The binder covered an exposed β-strand edge of the Bacillus protein DltD, along with the side chains on both faces of that sheet.

Target sequence: MDVTFLMDESEMQSNRFVCLITDHHRYDFAIIDTKQFSGNSIVLSLQNNRMILMCEEDIEDSEYWAPKLGVEQEDTKAIQDFLYTALGKYEPAAIVY

Starting minibinder, 86 residues: SKYLFTVTKGGEVLFTVIYDVDTGSLTATRDEEEEDEEELEELIPFIVFQIKDFLKEYNFLVDTDDDVELIVILKGKMYIVDVRPL

In silico complex, binder last:
């Protein structure tokens, strides 16, 4: 069996680790920015070990990311607001921390 | 070695927590001149608990080059907890 390398490159990444605590739950995320997916970030749930590739446009579609990241319905708005601060490139209304 | 957790709301520092790695202690400090006493009375113990819980699992992250934050959203209010070495 032959192995073909379709992409083999090395880059410096910006990683951000966030423990997000709501009234109801705690969410442990890693946000990984990489040049390979221009305009996209990897969002990893450290709790369920699932990752998804997201851009700012995906944030509105909570049915896409919430089940995959293990985000409960009551926390969807809070996580959505966080994702806008973490993934947004065009800050229409940045959340000030 | 020691680490400083800085708790902010809307860009304004509310209090800090010093983590002493050698003793395992967490010490919260605020200015006595702060006007938000009722808010801080509940908030400080809660955030200290969350920092303690975070350190049980992720203590290695306090000494990393990556950005590490706790984001606390309570009753529609957002508090940011940043960590840096002292």
């Amino acid at each position: 069996m032959d192995v073909t390398f379709l992409m083999d490159e090395s880059e410096m990444q910006s990683n951000r680790f966030v423990c997000l605590i709501t009234d109801h739950h705690r969410y442990d995320f890693a946000i990984i920015d990489t040049k390979q997916f221009s305009g996209n970030s990897i969002v990893l749930s450290l709790q369920n070990n699932r990752m998804i590739l997201m851009c700012e446009e995906d944030i509105e579609d909570s049915e896409y990311w919430a089940p995959k990241l293990g985000v409960e319905q009551e926390d969807t708005k809070a996580i959505q607001d966080f994702l806008y601060t973490a993934l947004g490139k065009y800050e229409p209304a940045a959340i000030v921390y | 070695s020691k680490y400083l957790f800085t708790v902010t709301k809307g860009g304004e520092v509310l209090f800090t927590v010093i983590y002493d790695v050698d003793t395992g202690s967490l010490t919260a400090t605020r200015d006595e001149e702060e006007e938000d006493e009722e808010e801080l009375e509940e908030l400080i113990p809660f955030i200290v608990f969350q920092i303690k819980d975070f350190l049980k699992e992720y203590n290695f992250l306090v000494d990393t080059d990556d950005d590490v934050e706790l984001i606390v959203i309570l009753k529609g209010k957002m508090y940011i907890v940043d960590v840096r070495p002292l």

All structures and effects on binding described here were computed by a prediction model, and none was measured at the bench.

At the start, binder strand 4 and its flanking loops formed backbone hydrogen bonds along target N15 to D23. Binder helix 1 lay across target F17, C19 and I21 and reached target R26 and D28. On the opposite face, binder I71 rested against target V18, L20 and F82. Below, target residues are always labelled as such, and all others belong to the binder.

Design 1 combined D67P, V68F and I71R, and was predicted to bind far less tightly than the starting sequence. No reliable complex emerged, so its contacts could not be read. Arginine at 71 would bring a charge into a hydrophobic patch, while proline at 67 could disturb backbone pairing, but neither was tested alone.

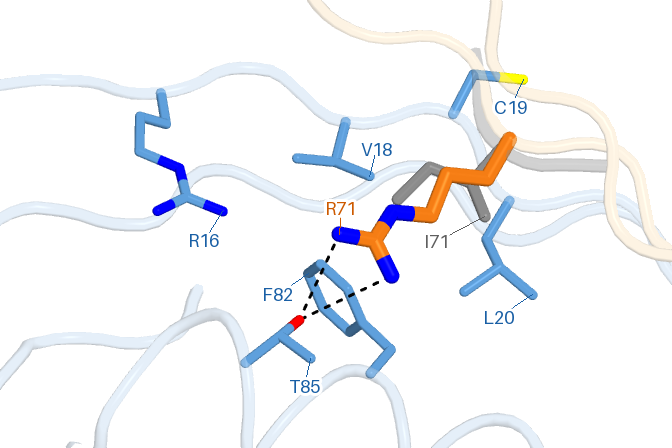
I71R near target V18, L20 and F82, with the old side chain in gray, the new one in orange and target residues in blue. These views use one predicted model apiece and draw its polar contacts as dashes; the text goes by what most predictions agree on, which may be fewer bonds.

With T64Q, L70M and I71V in design 2, predicted binding went up. V71 kept isoleucine's hydrophobic partners and backbone bonds, M70 touched target I21 but no longer target C19, and position 64 stayed off the interface. Further along, I73, L74 and M78 gained contacts with target L20, D23 and D81, respectively. Losses included the salt bridge from D53 to target R26. The smaller valine may have let the strand settle better, though the credit could not be divided. This became the current lead.

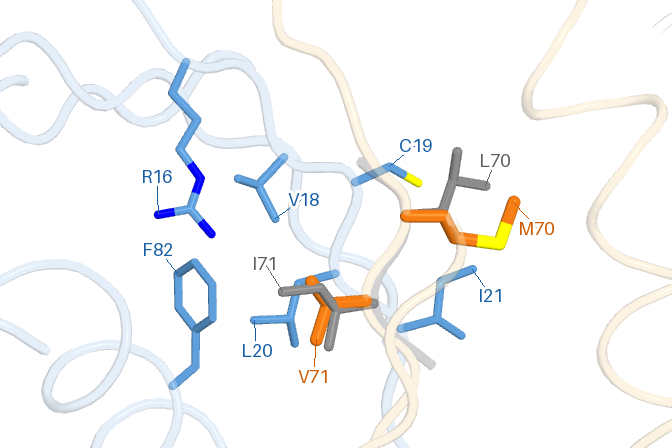
I71V and L70M beside target V18, C19, L20, I21 and F82.

Design 3, bearing K9Y, E57S and I73K, greatly underperformed the current lead in the prediction and could not be placed with confidence. E57 had paired with target R26, and I73 had lain against target L20 and A78. Removing that salt bridge and putting lysine in a nonpolar site were both plausible causes. K9 had made no lasting contact.

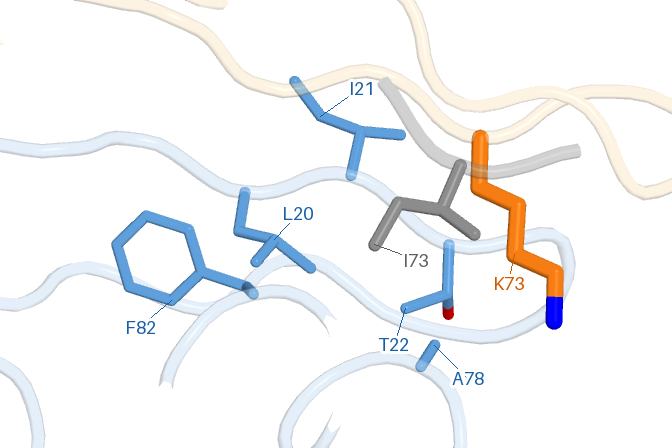
I73K near target L20, A78 and F82.

Design 4, the L55I and E57D variant, was expected to bind more tightly than the current lead. Position 55 made no stable target contact with either side chain. The shorter D57 preserved the salt bridge to target R26 and no longer sat close to the like charge of target D28, suggesting relief of repulsion. Both mutations were carried forward into the new current lead.

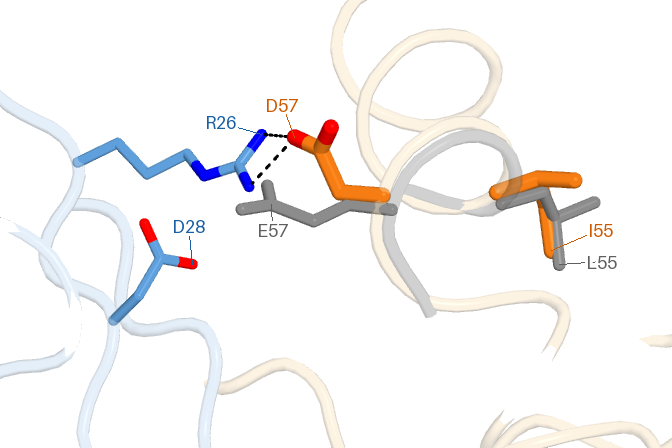
E57D and L55I with target R26 and D28.

When D67N and L74R were applied in design 5, computed binding stayed about flat. N67 still touched target R16 and bonded to the backbone of target F17. R74 replaced leucine's packing against target D23 with a salt bridge, perhaps too exposed to water to add much. Neither mutation was kept.

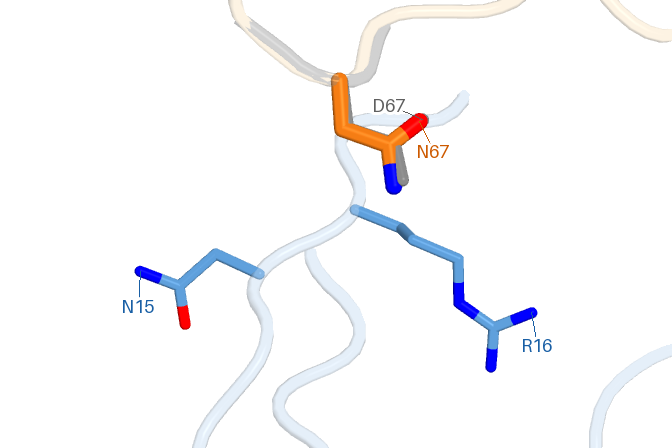
D67N beside target N15 and R16.

Design 6 carried Q50H and D67N, and was predicted to perform like the current lead, which stayed in place. Histidine leaned on target I21 as glutamine had, and N67 again preserved the loop's contacts.

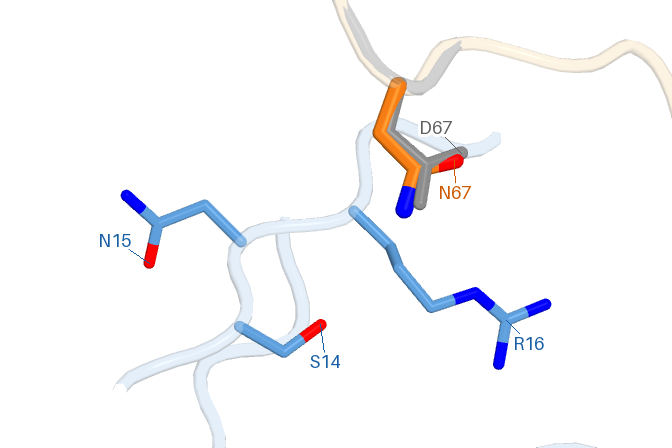
D67N with target S14, N15 and R16.

Design 7, with S25E, D66A and D67N, was modelled as binding about as tightly as the current lead and was set aside. Positions 25 and 66 had no persistent target contact before or after. Position 67 held the same partners, so its negative charge appeared dispensable even beside target R16.

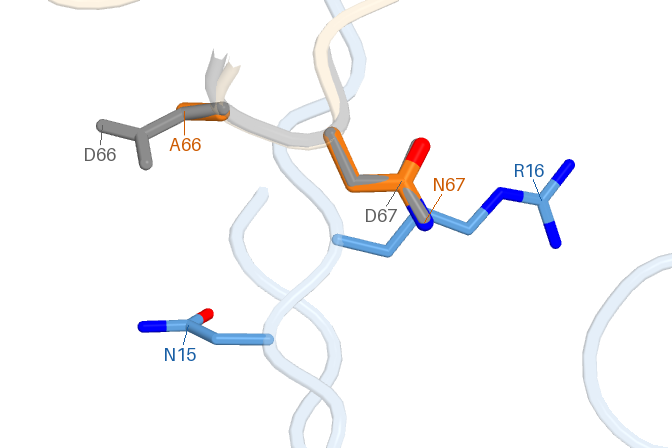
D67N and D66A near target N15 and R16.

With D53Y, D67H and V71M in design 8, predicted binding fell sharply. Position 53 still only grazed target R26, and H67 and M71 kept the existing contacts, but M78 lost target F82. The longer side chain at 71 may have crowded that patch, although the contacts explained little of so large a drop.

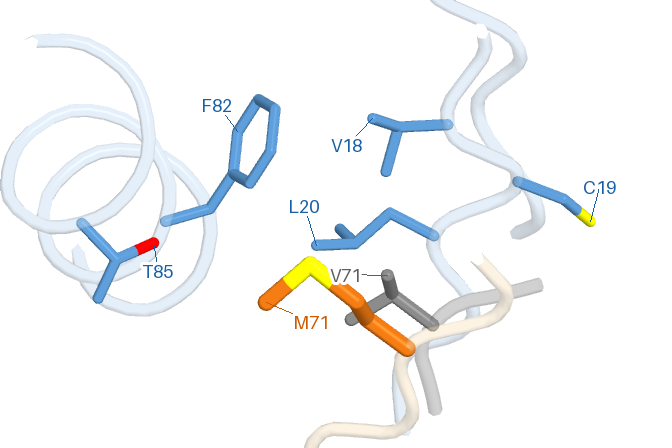
V71M against target V18, L20, F82 and T85.

Design 9, bearing Q64T, E69T and V71I, fell far short of the current lead in the prediction. T69 maintained backbone pairing but lacked glutamate's salt bridge to target R16. The other mutations restored starting residues without changing partners, and V72 regained target I21. The lost bridge, the extra bulk at 71, or both could have been responsible.

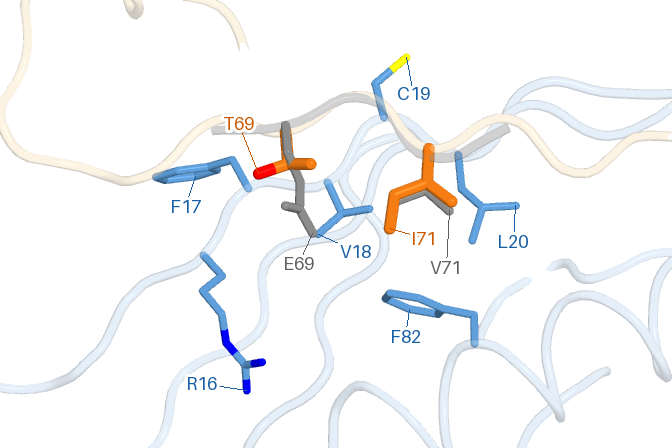
V71I and E69T with target R16, V18, L20 and F82.

Design 10 introduced Y58R, V68A and E69P, and was expected to bind far less tightly, with no dependable placement on the target. Proline has no backbone NH, so it probably broke the pairing that E69 had made with target F17 and C19. The design also removed the tyrosine that had hydrogen-bonded to target D28 and trimmed the valine that had covered target F17.

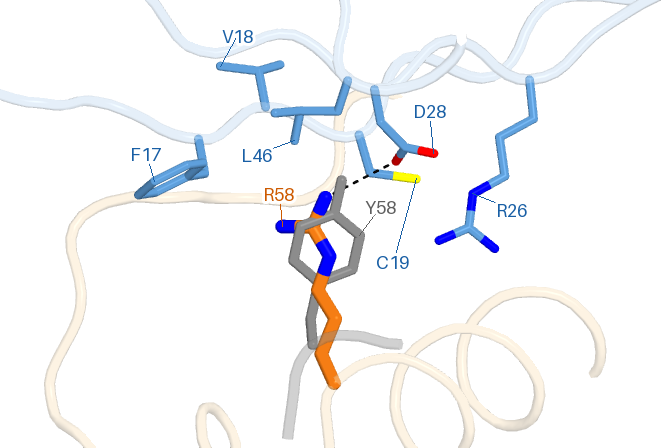
Y58R near target C19, R26, D28 and L46.

After D57N and V71M in design 11, computed binding dropped steeply. Neutral N57 merely brushed target R26, which paired with D53 instead. M71 lost target V18, L74 left target D23, and M78 left target D81 and F82. Methionine at 71 had again coincided with looser packing nearby, though its effect could not be separated from the charge lost at 57.

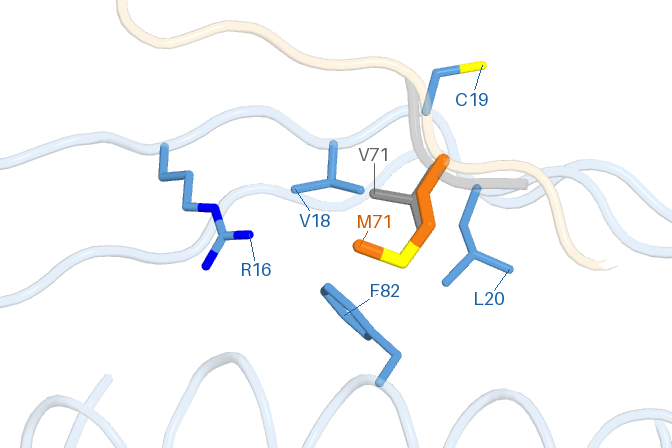
V71M beside target V18, L20 and F82.

Design 12, bearing Y58E and L61V, was predicted to underperform the current lead by a wide margin. Y58 had contacted target C19 and D28, and L61 target F17, but neither replacement held a target contact. V68 lost target F17 as well. Glutamate was probably repelled by target D28, and valine was probably too short to reach the ring of target F17.

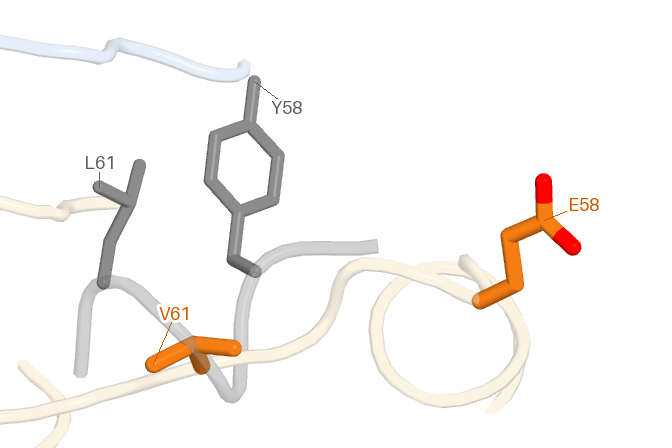
Y58E and L61V, with the old binder laid onto the new pose.

Design 13, the L61N and L74I variant, was modelled as binding much less tightly. I74 still touched target D23, whereas N61 lost target F17. Y58 and M70 also slipped off target C19 and I21, respectively, despite some gains elsewhere. A small polar residue at 61 seemed poorly suited to holding the helix on this hydrophobic face.

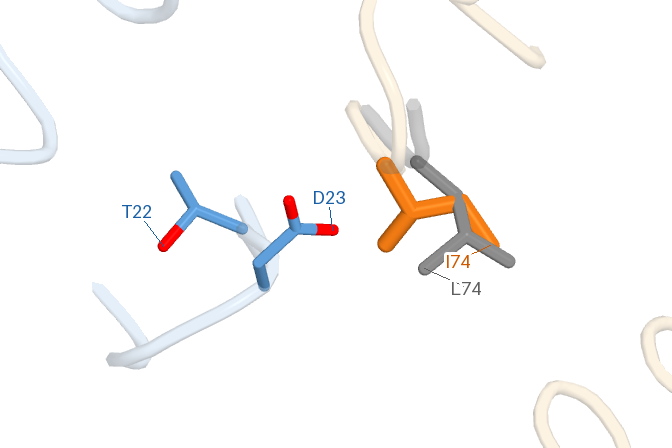
L74I beside target T22 and D23.

With D36P, Q50H and D67N in design 14, predicted binding remained roughly level. Position 36 lay off the interface, H50 kept target I21, and N67 added a hydrogen bond to the backbone of target N15. That bond brought no evident benefit, and the current lead was retained.

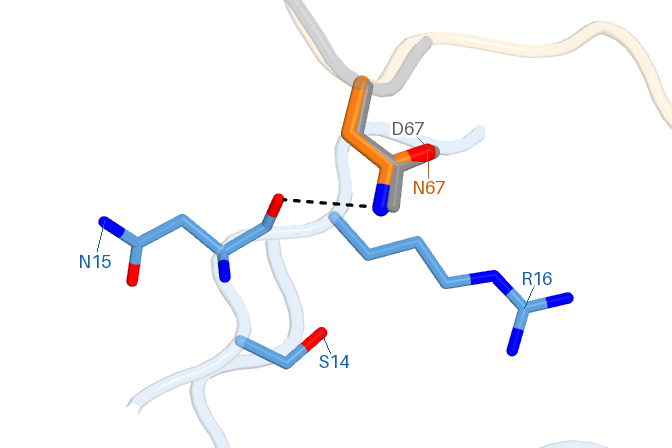
D67N alongside target S14, N15 and R16.

Design 15 bore L61W, E69Y and M78N, and performed about like the current lead in the prediction. W61 covered target F17 and also reached target L46. Y69 kept its backbone bonds while trading the salt bridge to target R16 for packing against target V18. N78 gave up target D81, F82 and T85. New aromatic packing may have offset the losses, and the design was not adopted.

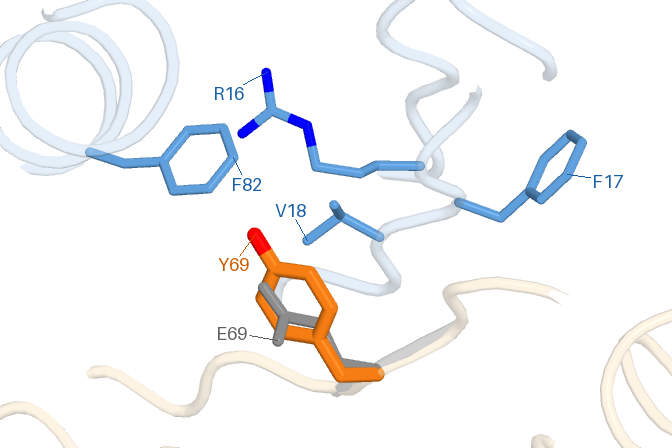
E69Y near target R16, V18 and F82.

Design 16 combined Q50L, L61W and V71L, and was expected to bind far less tightly. It gave no trustworthy complex. W61 had been tolerated in another combination, so suspicion fell on Q50L, beside target I21, and especially on V71L. Leucine is larger than valine and lacks the β-branching that favors strands.

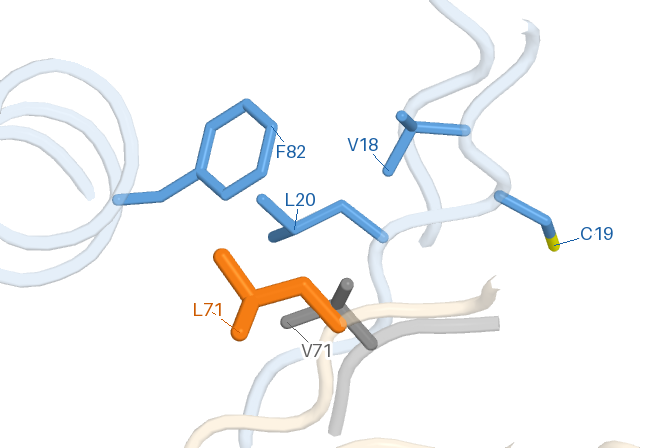
V71L near target V18, L20 and F82, with the variant laid onto the earlier design's pose.

The best overall was design 4, carrying L55I, E57D, T64Q, L70M and I71V. Its interface was confidently modelled, and it was predicted to bind far better than the start.

Final sequence: SKYLFTVTKGGEVLFTVIYDVDTGSLTATRDEEEEDEEELEELIPFIVFQIKDFIKDYNFLVDQDDDVEMVVILKGKMYIVDVRPL

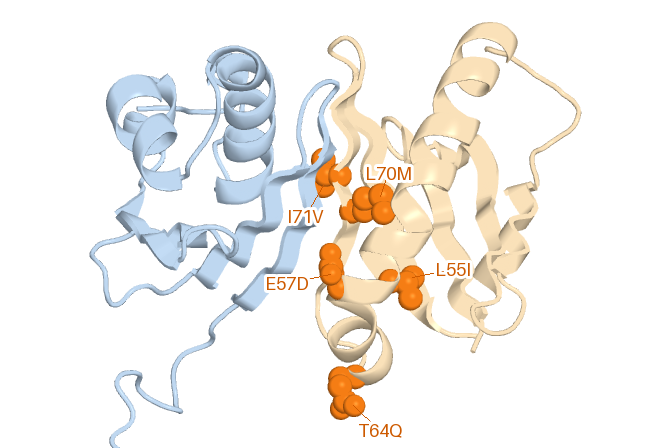
The final complex, with the target in pale blue, the binder in pale orange and side chains that differ from the start as orange spheres.

For this target, the predictions favored a binder that paired its backbone from position 67 to 75 along the exposed strand and covered both faces of the sheet. On one face they favored a compact valine at 71 against target V18, L20 and F82, supported by nonpolar I73 and M78. On the other they favored F46, F54 and M70 over target C19 and I21, a large hydrophobic residue at 61 over target F17, tyrosine at 58 bonded to target D28, and a short acid at 57 paired with target R26. Position 69 suited glutamate or possibly tyrosine, while H50, N67 and R74 were tolerated.

Because mutations always came in groups, the features to avoid remained inferences: proline in the pairing segment, positive charge at 71 or 73, extra bulk at 71, charged residues at 58, small residues at 61, and loss of the acid at 57.